# Mutating a minibinder against a STAS/SEC14 domain-containing protein

The surface this binder covers is formed by two helices and the loops leading into them. One helix offers mostly hydrophobic side chains, while the other is rich in charges. They belong to a STAS/SEC14 domain-containing protein from Cytophagales, and the sequence shown may be a single domain of it.

Target: MPVTTINYRNKDIVLVDYTQCKTKEEMIDTIRLTAQVFKATPGKILTLSDFTGTFGSKEFMDESKKLSVEIFRAKTEKAAVIGITGVKKVLLKSFNAFSINKIPFETKEEALEYLVAE

Starting binder: SEIEELKKIGENIEPENVIPAAEIALRLILRAKAKGKISAETIEKLKSVFYDLIEAAEEYLKLYKERNKNPEAFEKVKEKIKEDLEEFINLIQ

Predicted structure:
Amino acid sequence: MPVTTINYRNKDIVLVDYTQCKTKEEMIDTIRLTAQVFKATPGKILTLSDFTGTFGSKEFMDESKKLSVEIFRAKTEKAAVIGITGVKKVLLKSFNAFSINKIPFETKEEALEYLVAE
Amino acid sequence: SEIEELKKIGENIEPENVIPAAEIALRLILRAKAKGKISAETIEKLKSVFYDLIEAAEEYLKLYKERNKNPEAFEKVKEKIKEDLEEFINLIQ
């Protein structure tokens, strides 16, 4: 299940795990599932996405922008990402220029601490 | 100029200059979009080429470490980056 909700220090966090995606279609399927979870969850959301080992693609970036306009902008309190290395940092800059400011972290623990901090 | 820097990178693609090339391309798109002097259609073409460049740059960096073992794939991805940079430059002019 690539999209799950965990409780960390009494706050719910939506985890989005791209790490097992082998195709751009699987990445698109995963972000679409994330959008459904956001729609079904009351209130604003803390979310962590793991892009470790993934590929950038035009199709994923286009879908990300569409879903951000339709759903994520209104529903996201804080967003963190891990697994952003090398050229993917440039992809993140392009996404942030249009959409939600996603904060990159080196480790899952650092990302979780950011998400639950006041 | 940043366009001249992209031309130089296309002439001599190296592991240390493919990420800078992608950064330059993104800055040029954002500047063109902010100025409003390039059509929305051309901005979308520039974005498409930019994403192709990102994909190729990522593959280039993977293949670079084993370029002697798979020289055909390595040269193919280098040519792809050169083509993407040339197309980008033609569109942004």

The 93-residue minibinder meets the target with its second and third helices, which lie across the target's V87, V90, L91 and S94 and reach over to K58 and M61. All structures and binding outcomes here come from computation, and none is a measurement.

Every mutation is in the binder. Each mutant is built on, and compared with, the best design so far, called the reference. Initially that is the starting binder.

## L26S + K47E

L26S + K47E leaves predicted affinity about the same, so the reference stays. In helix 2, L26 rests against the target's K93 and S94, whereas the smaller serine only grazes V90 and S94. In helix 3, K47 sits near the target's like-charged K65, and glutamate turns that into a salt bridge. Better charge pairing may offset poorer packing, though neither effect is tested alone.

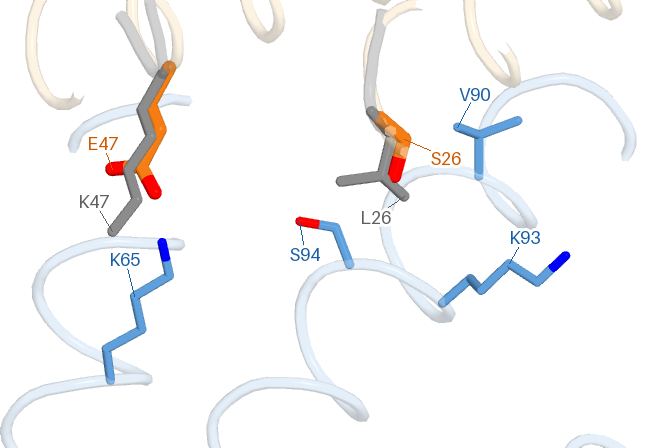
L26S + K47E with the old side chains in gray, the new ones in orange and the target's K65, V90, K93 and S94 in blue. These views use one predicted model apiece and draw its polar contacts as dashes; the text counts only contacts that most of the models share.

## F50W + I54F + E58D

The mutant F50W + I54F + E58D is predicted to bind far more weakly. In the reference, these helix 3 residues cover the target's V90 and S94 (from F50), V87, V90 and L91 (from I54), and F55 and V87 (from E58). The mutant cannot be placed reliably on the target. Two enlarged side chains might crowd the interface, but the shortened acid could also contribute.

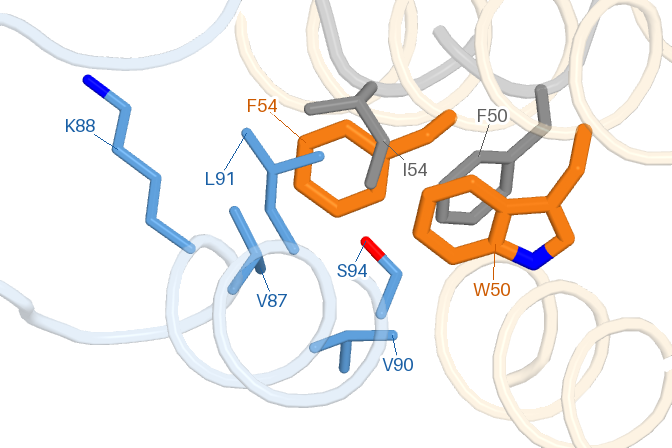
F50W and I54F beside the target's V87, K88, V90, L91 and S94.

## E23A + F50V

Predicted affinity is much lower with E23A + F50V. Alanine cannot make E23's salt bridge to the target's K93, and valine has less reach than the F50 ring that lies on V90 and S94. With no trustworthy model of the complex, it is unclear which change matters.

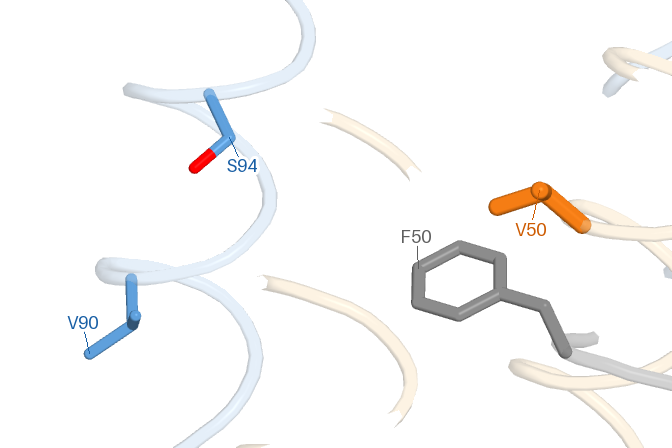
F50V with the target's V90 and S94.

## L26Y + I54L

L26Y + I54L is predicted to bind worse. Tyrosine puts a large ring where leucine meets the target's K93 and S94, while I54L moves a side-chain branch over V87, V90 and L91. Either could spoil the fit, but the binding mode is too uncertain to tell.

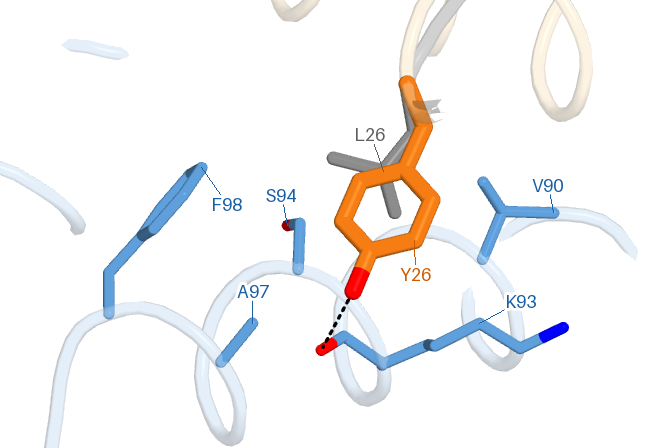
L26Y near the target's V90, K93, S94, A97 and F98.

## L30I + I54W

With L30I + I54W, the binder is predicted to bind more weakly. L30, in helix 2, normally touches the target's A97, and I54 sits against V87, V90 and L91. No dependable complex emerges. The bulk of tryptophan is a plausible cause, although isoleucine also reshapes position 30.

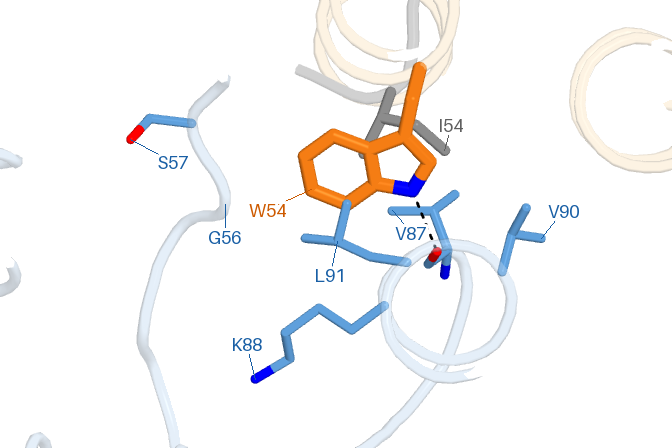
I54W among the target's G56, S57, V87, K88, V90 and L91.

## A57V

A57V is predicted to bind more tightly and becomes the reference. The alanine, in helix 3, only brushes the target's V87, while valine's two extra methyl groups make solid contact with it. Filling this small hydrophobic gap probably explains the gain, which comes even though the binder's E23 loses its salt bridge to the target's K93.

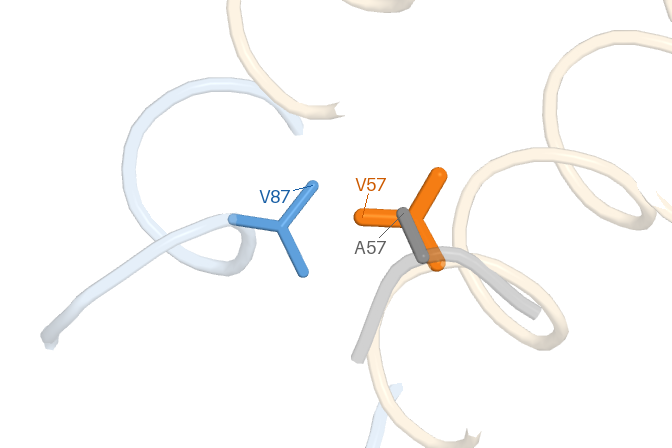
A57V next to the target's V87.

## I29A + E72K

Predicted affinity falls with I29A + E72K. I29, in helix 2, has only a glancing contact with the target's F98, and E72, in helix 4, has no consistent contact at all. Those contacts do little to explain the result, and the mutant's position on the target is uncertain.

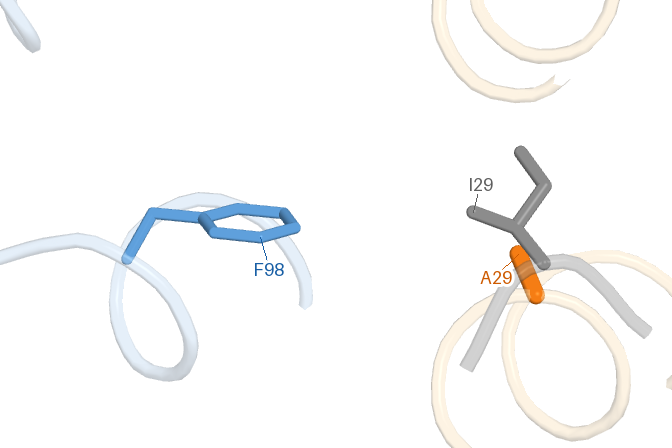
I29A and the target's F98.

## E23Y + L26P

The pair E23Y + L26P is predicted to bind far worse. In the reference, both positions touch the target's V90, and L26 also meets K93 and S94. The mutant yields no credible bound structure. Proline lacks the backbone hydrogen a helix needs, so it may distort helix 2, while tyrosine's share is unknown.

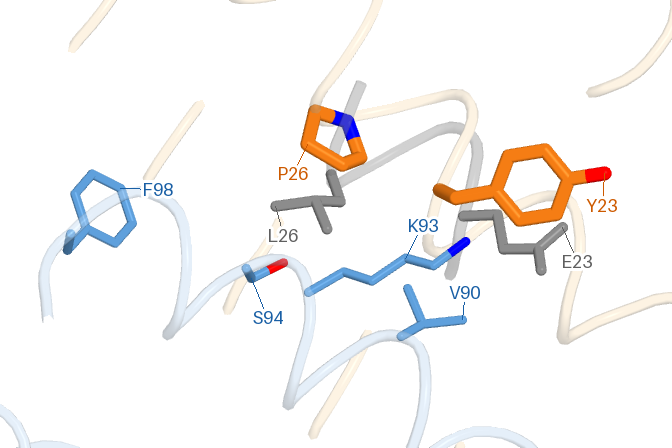
E23Y + L26P facing the target's V90, K93, S94 and F98.

## K47F + F50L

K47F + F50L is predicted to bind much more tightly, and both mutations join the reference. Phenylalanine at 47 keeps lysine's contact with the target's F98 while removing a positive charge near K65. An aromatic neighbor for F98 and relief from repulsion could both help.

Leucine at 50 gives up the ring's steady contact with the target's V90 and S94. Meanwhile the binder's Y51 now leans against S94 and hydrogen bonds to it, and L30 loses contact with the target's A97 and F98. The interface appears to resettle, and the credit belongs to the pair.

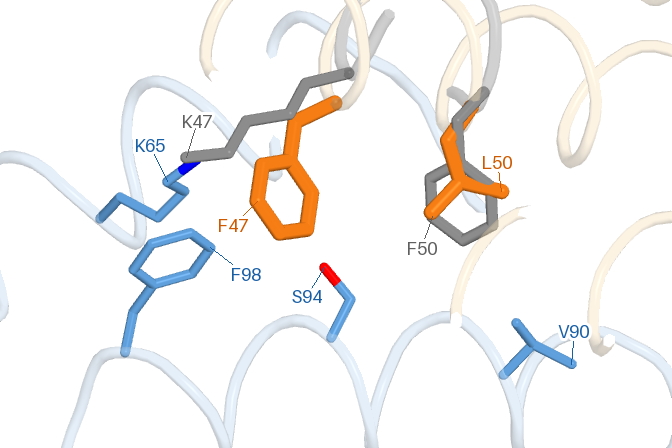
K47F + F50L with the target's K65, V90, S94 and F98.

## K7R + I54A

Predicted affinity rises with K7R + I54A, which becomes the new reference. Position 7, in helix 1, makes no lasting target contact before or after. Alanine at 54 still meets the target's V87 and L91 but no longer V90, and the binder's F47 takes over from Y51 in resting on S94.

A small residue may let helix 3 sit more comfortably. That would fit the earlier losses with phenylalanine, leucine and tryptophan at 54, although each of these substitutions, alanine included, comes with other mutations.

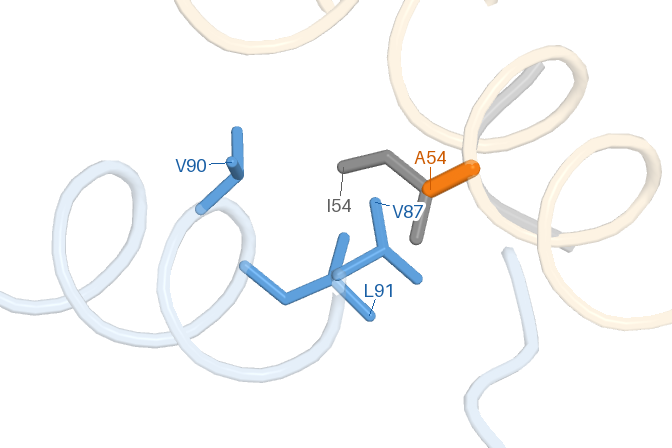
I54A against the target's V87, V90 and L91.

## S48D + V57A

S48D + V57A is predicted to bind worse, and the reference is kept. Aspartate at 48, in helix 3, makes fuller contact with the target's K58 than serine does, but brings a negative charge close to D62. Alanine at 57 loses hold of the target's V87, undoing an earlier gain. Both changes may carry a cost.

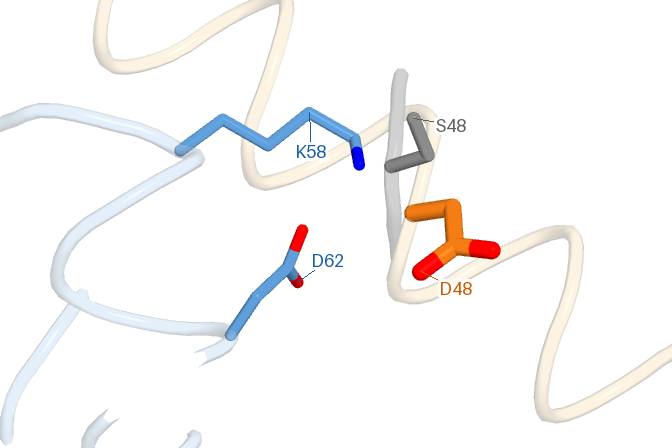
S48D near the target's K58 and D62.

## V57W

On its own, V57W is predicted to bind far more weakly. Tryptophan still contacts the target's V87, but the binder's E58 loses a hydrogen bond to the backbone of the target's G56, and E44 comes near the like-charged D62. The return of E23's salt bridge to the target's K93 does not rescue it. The large ring probably nudges helix 3 out of place, suggesting that position 57 has room for valine but not for tryptophan.

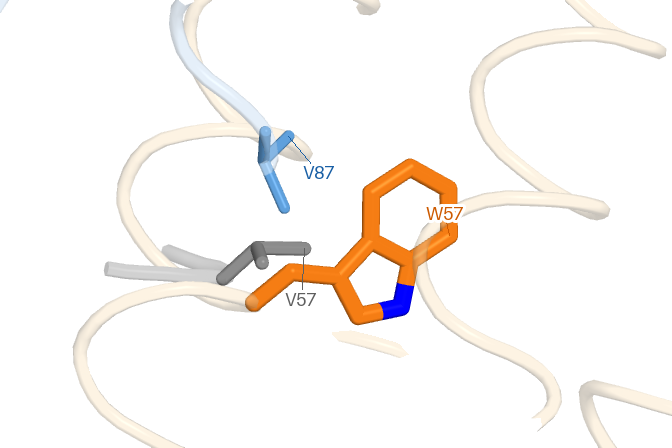
V57W beside the target's V87.

## L26M

Predicted affinity drops sharply with L26M. Methionine touches the same target residues as leucine, V90, K93 and S94, and the only contact lost is between the binder's I19 and the target's V87. The contacts hardly explain so large an effect from so mild a swap.

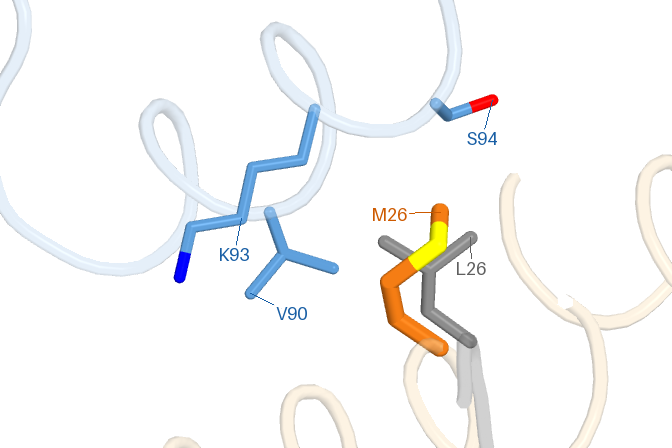
L26M with the target's V90, K93 and S94.

## A22M + L26F

The mutant A22M + L26F is predicted to bind worse. In helix 2, methionine at 22 keeps alanine's contact with the target's V90 and extends to V87. Phenylalanine at 26 retains K93 and S94 but trades V90 for A97. The longer reach brings no benefit, perhaps because the added bulk disturbs the seating of the helix.

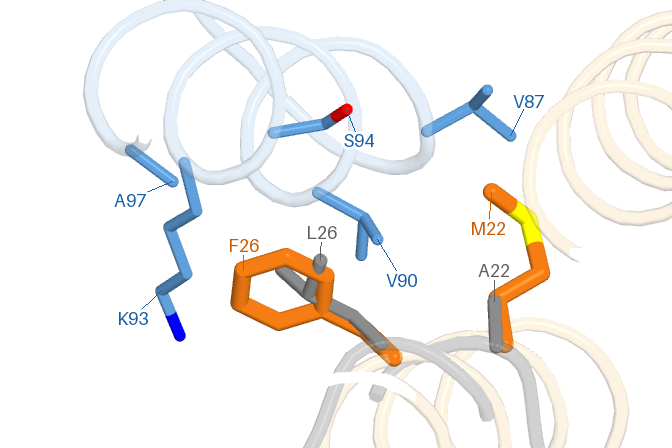
A22M + L26F along the target's V87, V90, K93, S94 and A97.

## D52E + L61E + K62R

D52E + L61E + K62R is predicted to bind better, and all three mutations, each in helix 3, are carried forward. Glutamate at 52 lies against the target's K58, as aspartate did, and its extra length may suit that lysine. Binder positions 61 and 62 have no persistent target contact in either form. Glutamate also favors helices more than aspartate does, but the contacts do not reveal the source of the gain.

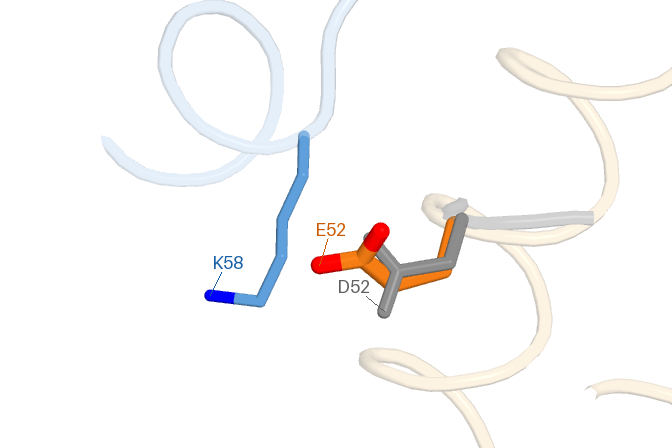
D52E alongside the target's K58.

## L30A + L50I

With L30A + L50I, predicted affinity is far lower. Both leucines touch the target only lightly, L30 at A97 and L50 at V90 and S94, yet the mutant has no reliable docked arrangement. They may help support the binder's own helices, a role the target contacts cannot confirm.

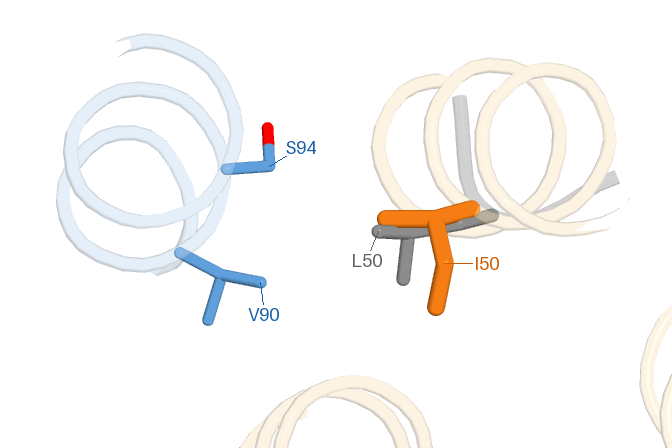
L50I near the target's V90 and S94.

## L26R + L50F

L26R + L50F is predicted to bind much more weakly. Arginine keeps leucine's contacts with the target's V90, K93 and S94, but sets a positive charge beside K93. The restored phenylalanine at 50 presses on the target's V90, L91 and S94, while the binder's A22, F47 and A54 lose V90, S94 and V87, respectively.

New salt bridges, from the binder's E23 and E58 to the target's K93 and K88, do not make up the difference. Repulsion at 26 and a ring that props the surfaces apart are both possible causes.

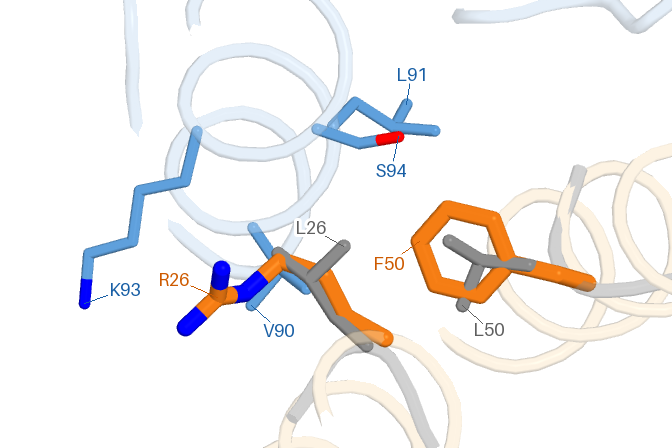
L26R + L50F with the target's V90, L91, K93 and S94.

## E23K

The single mutation E23K is predicted to bind far worse. Either side chain just skims the target's V90. Elsewhere, the binder's F47 loses contact with the target's S94, while Y51 gains a hydrogen bond to it. Reversing the charge in the neighborhood of the target's K93 might be unfavorable, but no direct repulsion appears, so the cause remains uncertain.

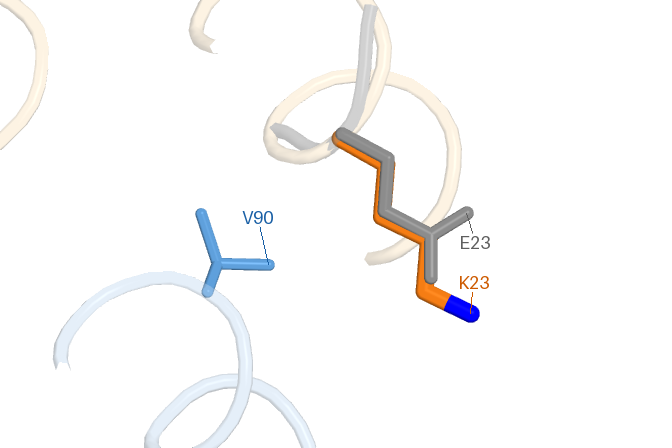
E23K and the target's V90.

## What this target wants from a binder

The best design overall carries K7R + K47F + F50L + D52E + I54A + A57V + L61E + K62R. It is predicted to bind far more tightly than the starting binder, and its interface is modelled with confidence.

Final binder: SEIEELRKIGENIEPENVIPAAEIALRLILRAKAKGKISAETIEKLFSVLYELAEAVEEYERLYKERNKNPEAFEKVKEKIKEDLEEFINLIQ

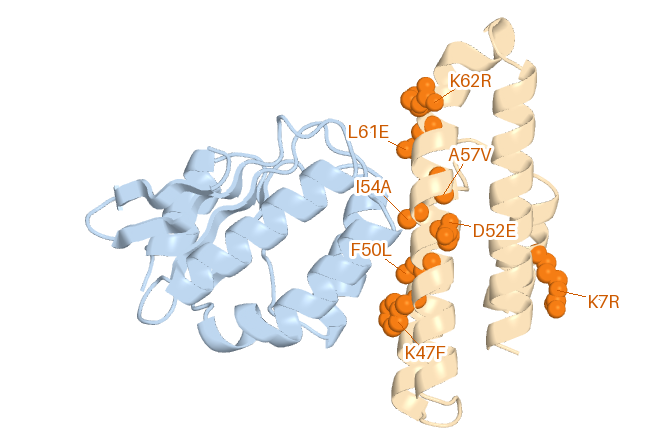
The whole final complex, with the target in pale blue, the binder in pale orange and the side chains that differ from the start as orange spheres.

The predictions favor modestly sized hydrophobic side chains over the target's V87, V90 and L91. The binder's I19, A22, L26, A54 and V57 cover this patch. The clearest evidence is at 57, where valine outperforms both alanine and tryptophan, and at 26, where even methionine is a poor substitute for leucine. Serine at 26 breaks even, but only in the company of K47E. Alanine at 54 and leucine at 50 are favored too, each as part of a combination.

Aromatic rings are favored to the sides of that patch, with the binder's F47 against the target's S94 and F98, and Y51 against K58, M61 and L91. Y51 is never varied, so its importance is inferred from its contacts.

Glutamates line the polar rim in the final model. The binder's E44 forms a salt bridge with the target's K65, E52 lies against K58, and E55 and E58 hydrogen bond to the backbone at K58 and G56, respectively. Of these, only E52 arrives by mutation.

The predictions argue against tryptophan at binder position 57, methionine at 26 and lysine at 23. More tentatively, they disfavor bulk at 22, 26, 50 and 54, proline within helix 2, and like charges beside the target's D62, K65 or K93. Extra contacts and salt bridges do not by themselves raise predicted affinity here, and the favored designs seem to be those whose side chains let both helices settle onto the hydrophobic patch.